Reading a minibinder's interface with a GerMN protein

The binder covers a strand and neighboring loops, the side of a helix, and a proline-containing stretch of a GerMN domain-containing protein from Paenibacillus. All structures here are computed, so read every effect on binding as a prediction, not a measurement.

Target sequence: MRERNTNKWMKLALATACAAVIATGCAQGGKTPEPGNAAPVPSQQPNNPEENNETNIAPKPNEDKEVVKKTVTLYFADKDLMEIFAVDREVEAEEEQNLPLAALESWISGPKNDKLGNLVPPGVLVEYVKDENGVAQVSFSKELKNANLGSGGEMFLLDQITLTMKQFGYDSTQILIEGEKDESLLGHVTTSEPLPAGDPSQYKKLEE

Starting binder, 65 residues: MPTTKELFELMLEASRKGEMKKYASYFQEQMAKYISKMTDEEHEVNAALRHGDLDKAEELIKKLK

Here is the predicted structure of the unmutated complex.
Amino acid sequence: MRERNTNKWMKLALATACAAVIATGCAQGGKTPEPGNAAPVPSQQPNNPEENNETNIAPKPNEDKEVVKKTVTLYFADKDLMEIFAVDREVEAEEEQNLPLAALESWISGPKNDKLGNLVPPGVLVEYVKDENGVAQVSFSKELKNANLGSGGEMFLLDQITLTMKQFGYDSTQILIEGEKDESLLGHVTTSEPLPAGDPSQYKKLEE
Amino acid sequence: MPTTKELFELMLEASRKGEMKKYASYFQEQMAKYISKMTDEEHEVNAALRHGDLDKAEELIKKLK
Repeated sequence: MRERNTNKWMKLALATACAAVIATGCAQGGKTPEPGNAAPVPSQQPNNPEENNETNIAPKPNEDKEVVKKTVTLYFADKDLMEIFAVDREVEAEEEQNLPLAALESWISGPKNDKLGNLVPPGVLVEYVKDENGVAQVSFSKELKNANLGSGGEMFLLDQITLTMKQFGYDSTQILIEGEKDESLLGHVTTSEPLPAGDPSQYKKLEE
Repeated sequence: MPTTKELFELMLEASRKGEMKKYASYFQEQMAKYISKMTDEEHEVNAALRHGDLDKAEELIKKLK
């Protein structure tokens, strides 16, 4: 059994995608060297379908692109929970579409200005960010429910998330825990529907 | 499309090689598909992987079906 389970197949599945395309609708028409090899794909397979199940696991690497570096705006409340402030921070992401995730991960790590507090409990992960019809779907791990906040604190926590997402074009954000809606994240504010973001221009900036 | 266990094995391998950023878009897309269907044990694996506790993650992955 050869292999490289770690496999260059997984990297080469990128190339397998090209082979699958020759079946039809692909631009094979002018490929010079082997236009006649376009037999029906299923026929010749050297190896086997079971290999398909495993080698179809094909993470597509970042194609040697530079990471995207961008200054994003994050939002934190002061330690007395009287006001939310904006800070600017550089983040890196594999691609532009990963910037919202990178921003939220940077937000979870907390503020660097000592006037500001971190409302996020230890151990929280941002599990994914997904666009559904222009509404951001943000899933956190269950540890976010460990935040010990009253209703004003919960509102500040949610506002920090929705304002962060607004800079990426999301006027509203659905909060999820382990991929599921709750009626309320912490019991004070309804989170079963997408939450609108406020106006970012209303927040003073602090230096970090 | 991989099973959840296969996805975790890929994440573990990428993490041990320092290649998580190289595959970040793929892993995020898979998390969006799988996270709501994970068992409590699978969530524990994901947390171990994402916090970098890779020996714990490997041990937990072996217990999955």

Each mutant is compared with the template, the best design so far, beginning with this one. Swaps are always in the binder, and the residues they contact are the target's.

Problem: Y26, in binder helix 3, rests against target A58 and P59, while A47, in helix 4, grazes L125. Does Y26L/A47I do anything to binding?

Solution: Yes, it greatly weakens predicted binding. No reliable pose emerges, and the template stays. Leucine may miss the ring's fit against proline, or branched isoleucine may crowd L125.

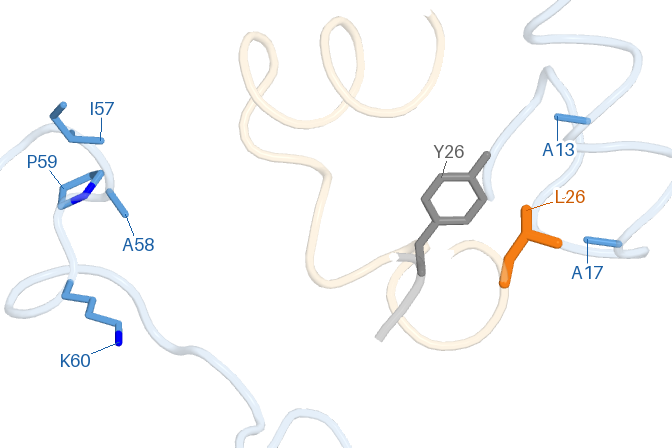
Y26L near target A58 and P59, with the old side chain gray, the new one orange and target residues blue. Only one of the repeated predictions is pictured each time, with dashes for its possible hydrogen bonds; some don't hold up in repeat predictions, and the text doesn't count them.

Problem: E6, in helix 1, touches target I57, and I35, in helix 3, sits against E127, Y128 and E178. True or false: E6K/I35F would boost affinity.

Solution: False; predicted affinity falls sharply. The binder finds no dependable placement. Phenylalanine may be too bulky here, though the charge reversal could also matter.

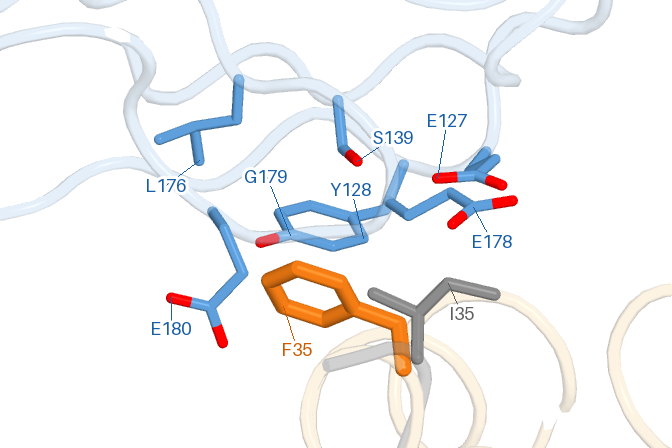
I35F overlaid on the template's pose, beside target E127, Y128 and E178.

Problem: K17, in helix 1, has no lasting contact, while K21, in helix 2, forms a salt bridge with target E92. In which direction does K17R/K21R push binding?

Solution: Downward, in the prediction. R17 remains unengaged, and R21 keeps the bridge and adds V67 and E94. However, the binder shifts and its S25 loses a hydrogen bond to target E95, perhaps to accommodate the larger arginine.

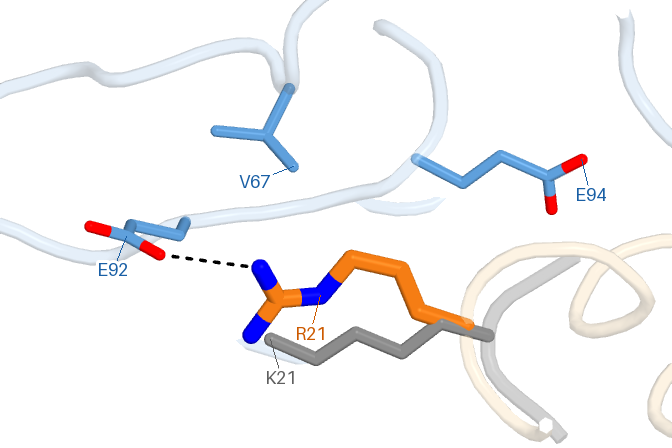
K21R beside target V67, E92 and E94.

Problem: H51, in helix 4, lies against target G123 and L125 and hydrogen-bonds to the G123 backbone. Does H51Y make the association less stable?

Solution: Yes, the modeled association becomes less stable. Tyrosine keeps those contacts and adds a hydrogen bond to the V124 backbone, but the pose moves and binder L10 leaves target I57. The longer side chain may gain locally at the expense of the overall fit.

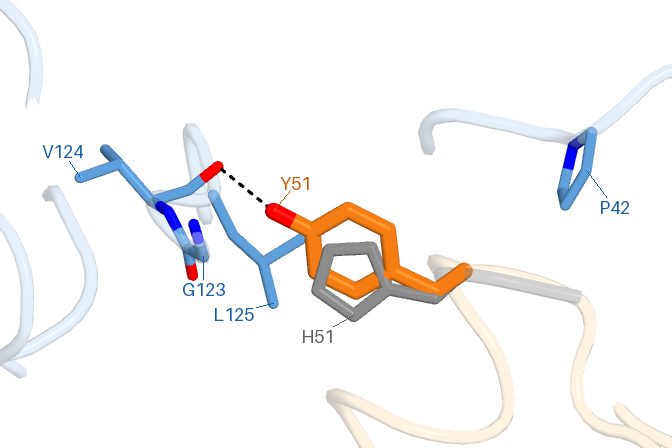
H51Y near target G123, V124 and L125, with the old binder overlaid on the new pose.

Problem: P2, in the opening loop, touches target I57, and Y23, in helix 2, lies against P59 and P61. Could P2Y/Y23F give a tighter hold?

Solution: No, a looser hold is predicted. The binder docks differently, with Y2 unengaged and F23 against target Y128. Losing either the rigid proline or the tyrosine hydroxyl might unsettle the original arrangement.

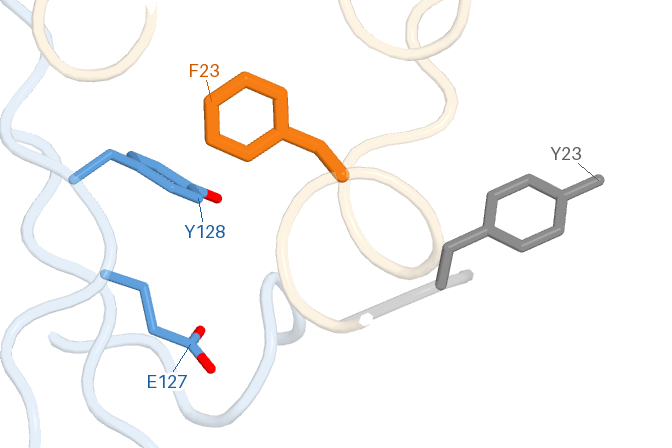
Y23F near target E127 and Y128, with the old binder overlaid on the new pose.

Problem: K33, in helix 3, makes no consistent target contact. Does K33E affect binding at all?

Solution: Yes, it strengthens predicted binding, and this mutant becomes the template. E33 only brushes target K130, so relief of repulsion between lysines is a plausible reason. The pose also shifts: binder L10 trades target I57 for W9, binder E13 reaches N5, and binder K22 and Q28 leave P61 and Y128, respectively.

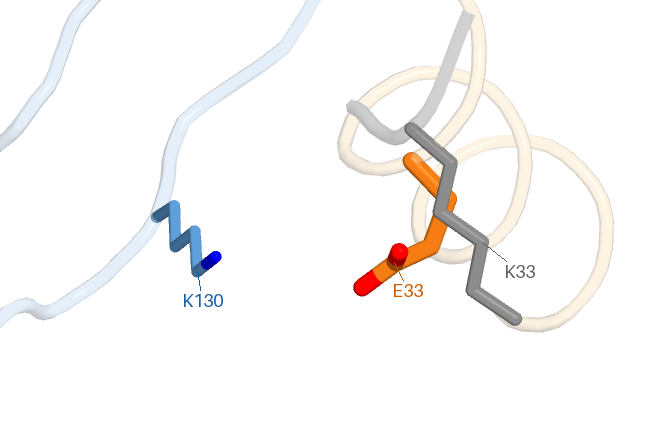
K33E beside target K130.

Problem: P2 now has no lasting contact, and K21 still pairs with target E92. True or false: P2S/K21R would raise affinity.

Solution: False; computed affinity drops steeply. S2 stays unengaged, R21 keeps the bridge and adds V67, and binder Q28 regains target Y128. These contacts do not explain the loss. Both mutants containing K21R fare poorly, but neither isolates it.

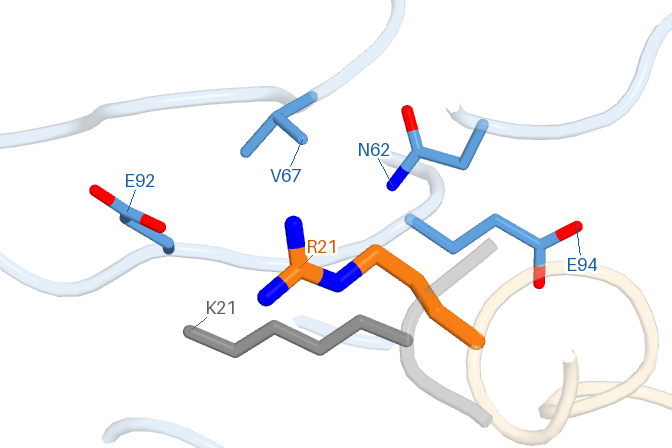
K21R near target N62, V67, E92 and E94.

Problem: K17 now grazes target N5, and I35 still sits against E127, Y128 and E178. Which way does K17Y/I35K push binding?

Solution: Far downward, by prediction, with no trustworthy pose. Despite the nearby glutamates, lysine may be a poor substitute for compact, nonpolar packing against Y128. K17Y could contribute too.

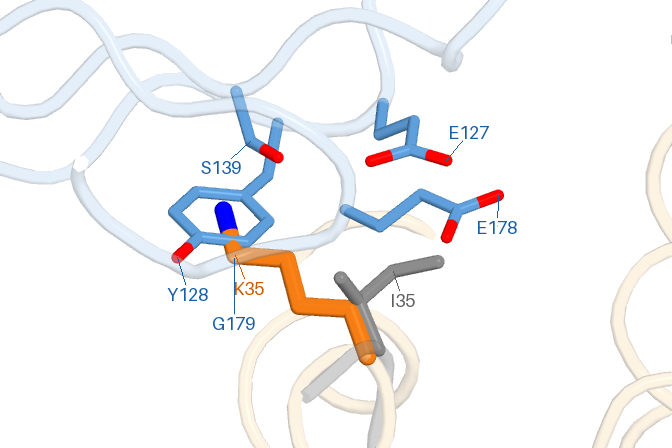
I35K overlaid on the template's pose, near target E127, Y128 and E178.

Problem: In helix 4, H43 touches target E178, while R50 forms a salt bridge with E105, leans on L125 and hydrogen-bonds to the V126 backbone. Does H43N/R50F destabilize the association?

Solution: Yes, it is predicted to be much less stable, and the placement becomes uncertain. Phenylalanine can supply neither arginine's charge nor its hydrogen bonds, a likely cost, although H43N is not tested separately.

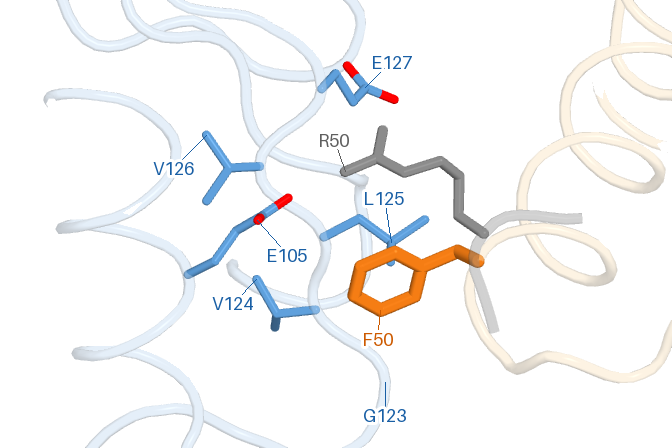
R50F overlaid on the template's pose, near target E105, L125 and V126.

Problem: S25, in helix 3, hydrogen-bonds to target E94 and N98, and I35 rests on E127, Y128 and E178. Could S25D/I35L tighten the hold?

Solution: No, the expected hold is far looser, with no convincing pose. Aspartate may repel E94, and leucine's different branching may spoil the packing.

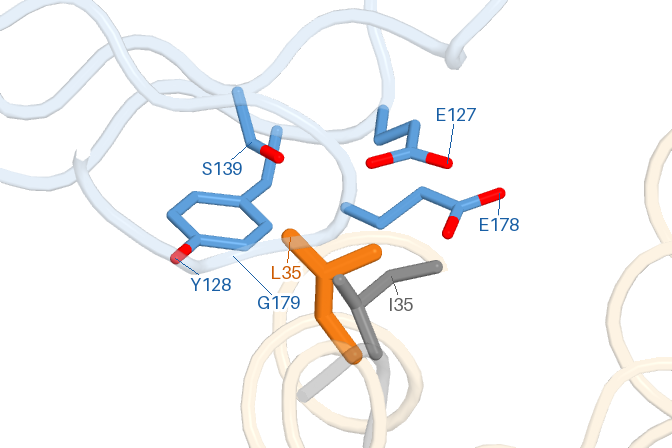
I35L overlaid on the template's pose, beside target E127, Y128 and E178.

Problem: A24, in the loop before helix 3, makes a backbone hydrogen bond to target E94, and S25 bonds to E94 and N98. Does A24G/S25N do anything to binding?

Solution: Yes, it strengthens modeled binding, giving a new template. G24 lightly touches K65, E94, E95 and N98. N25 hydrogen-bonds to N98, makes a backbone hydrogen bond with E95 and rests on Q97. As the pose shifts, binder K21 gains V67 and E94 and binder K22 regains P61, while the contacts with target W9 and N5 disappear. A flexible glycine and a neutral amide may together fit this acidic edge better.

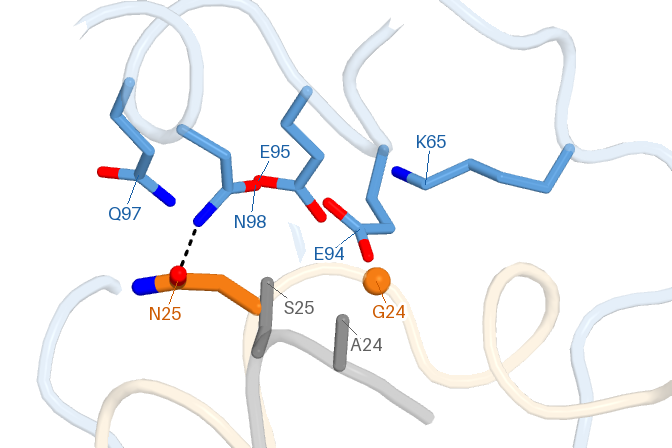
A24G/S25N among target K65, E94, E95, Q97 and N98.

Problem: Q28, in helix 3, lies against target L101. True or false: Q28F would boost affinity.

Solution: False; predicted affinity plunges, and no credible pose remains. Leucine might seem a good partner for a ring, but this spot probably needs a slimmer, polar side chain. In the starting design, glutamine also hydrogen-bonds to the target's V129 backbone, which phenylalanine cannot do.

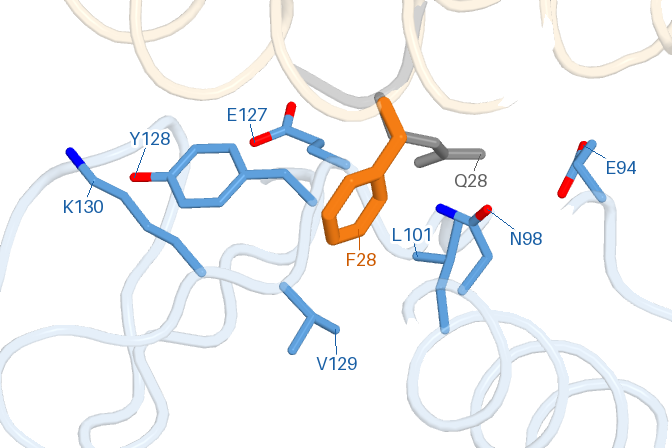
Q28F overlaid on the template's pose, near target L101, Y128 and V129.

Problem: Q30, in helix 3, has no persistent target contact. In which direction does Q30E move binding?

Solution: Downward, according to the prediction. E30 is also unengaged, and binder Q28 even recovers its bond to the target's V129 backbone. The contacts leave this decline unexplained.

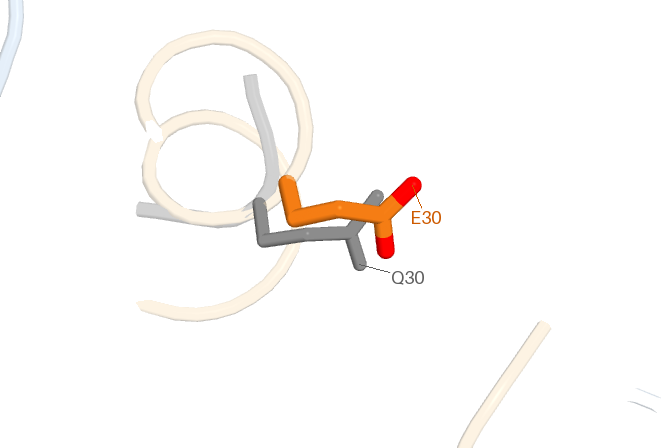
Q30E, with no target residue close enough to draw.

Problem: Y26 rests on target P59, and E33 brushes K130. Does Y26K/E33D make the association less stable?

Solution: Yes, computed stability falls. K26 hydrogen-bonds to N62 and the K60 backbone, and D33 forms a salt bridge with K130. Yet the pose shifts: binder L7 and F27 take over P59, binder K21 and K22 lose packing, and binder D40 approaches the like-charged target E178. These costs may outweigh the new bonds.

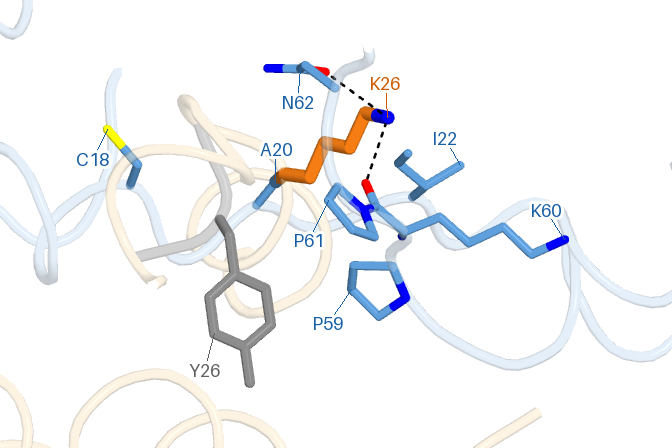
Y26K near target P59, K60, P61 and N62.

Problem: A32, in helix 3, touches target Y128, and A47 grazes L125. Could A32I/A47K give a tighter hold?

Solution: Yes, a tighter hold is predicted, and both swaps are kept. I32 covers Y128 and K130, while K47 lies along L125 and S141 and forms a salt bridge with E143. Elsewhere, binder K22 and Q28 gain hydrogen bonds to the target backbone, while binder N25 and H51 each lose a bond and binder S36 leaves target G179. Fuller packing and the new charge pair could both help.

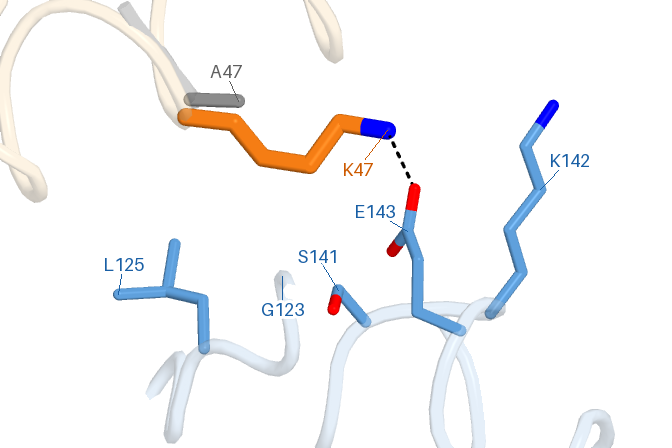
A47K near target L125, S141 and E143.

This mutant is the best overall, carrying A24G/S25N/A32I/K33E/A47K. Its predicted binding is far better than the starting design's, and its interface is modeled with confidence.

Final binder: MPTTKELFELMLEASRKGEMKKYGNYFQEQMIEYISKMTDEEHEVNKALRHGDLDKAEELIKKLK

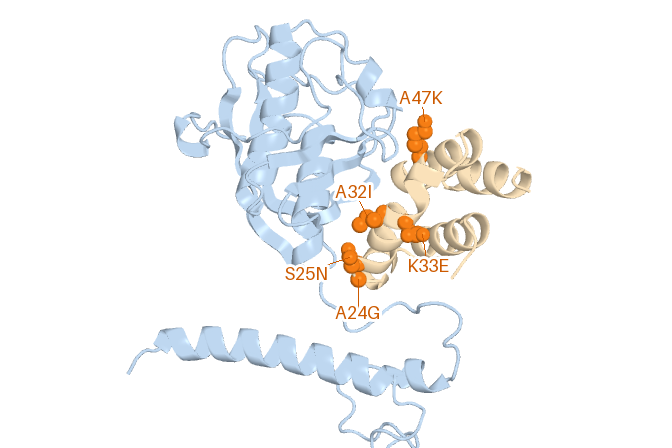
The final complex, with the target pale blue, the binder pale orange and side chains changed from the start as orange spheres.

The predictions favor nonpolar packing around target Y128, supplied by binder M31, I32 and I35, and tyrosines at binder positions 23 and 26 against the target's P59 to P61 stretch. Around these, they favor polar partners: binder N25, following G24, for target Q97 and N98; binder Q28 for the V129 backbone; and binder K21 and K22 along the target's V67, E94 and N62. In helix 4, R50 and K47 answer target E105 and E143, with histidines at 43 and 51 on either side. Near target K130, glutamate is preferred to lysine at binder position 33.

The same predictions argue against Q28F, Q30E and H51Y, each tested alone. Replacing I35, Y26 or R50, or putting arginine at 21, also looks risky, though those swaps always come paired with another. An added hydrogen bond or salt bridge is worth pursuing only when the rest of the modeled interface still fits.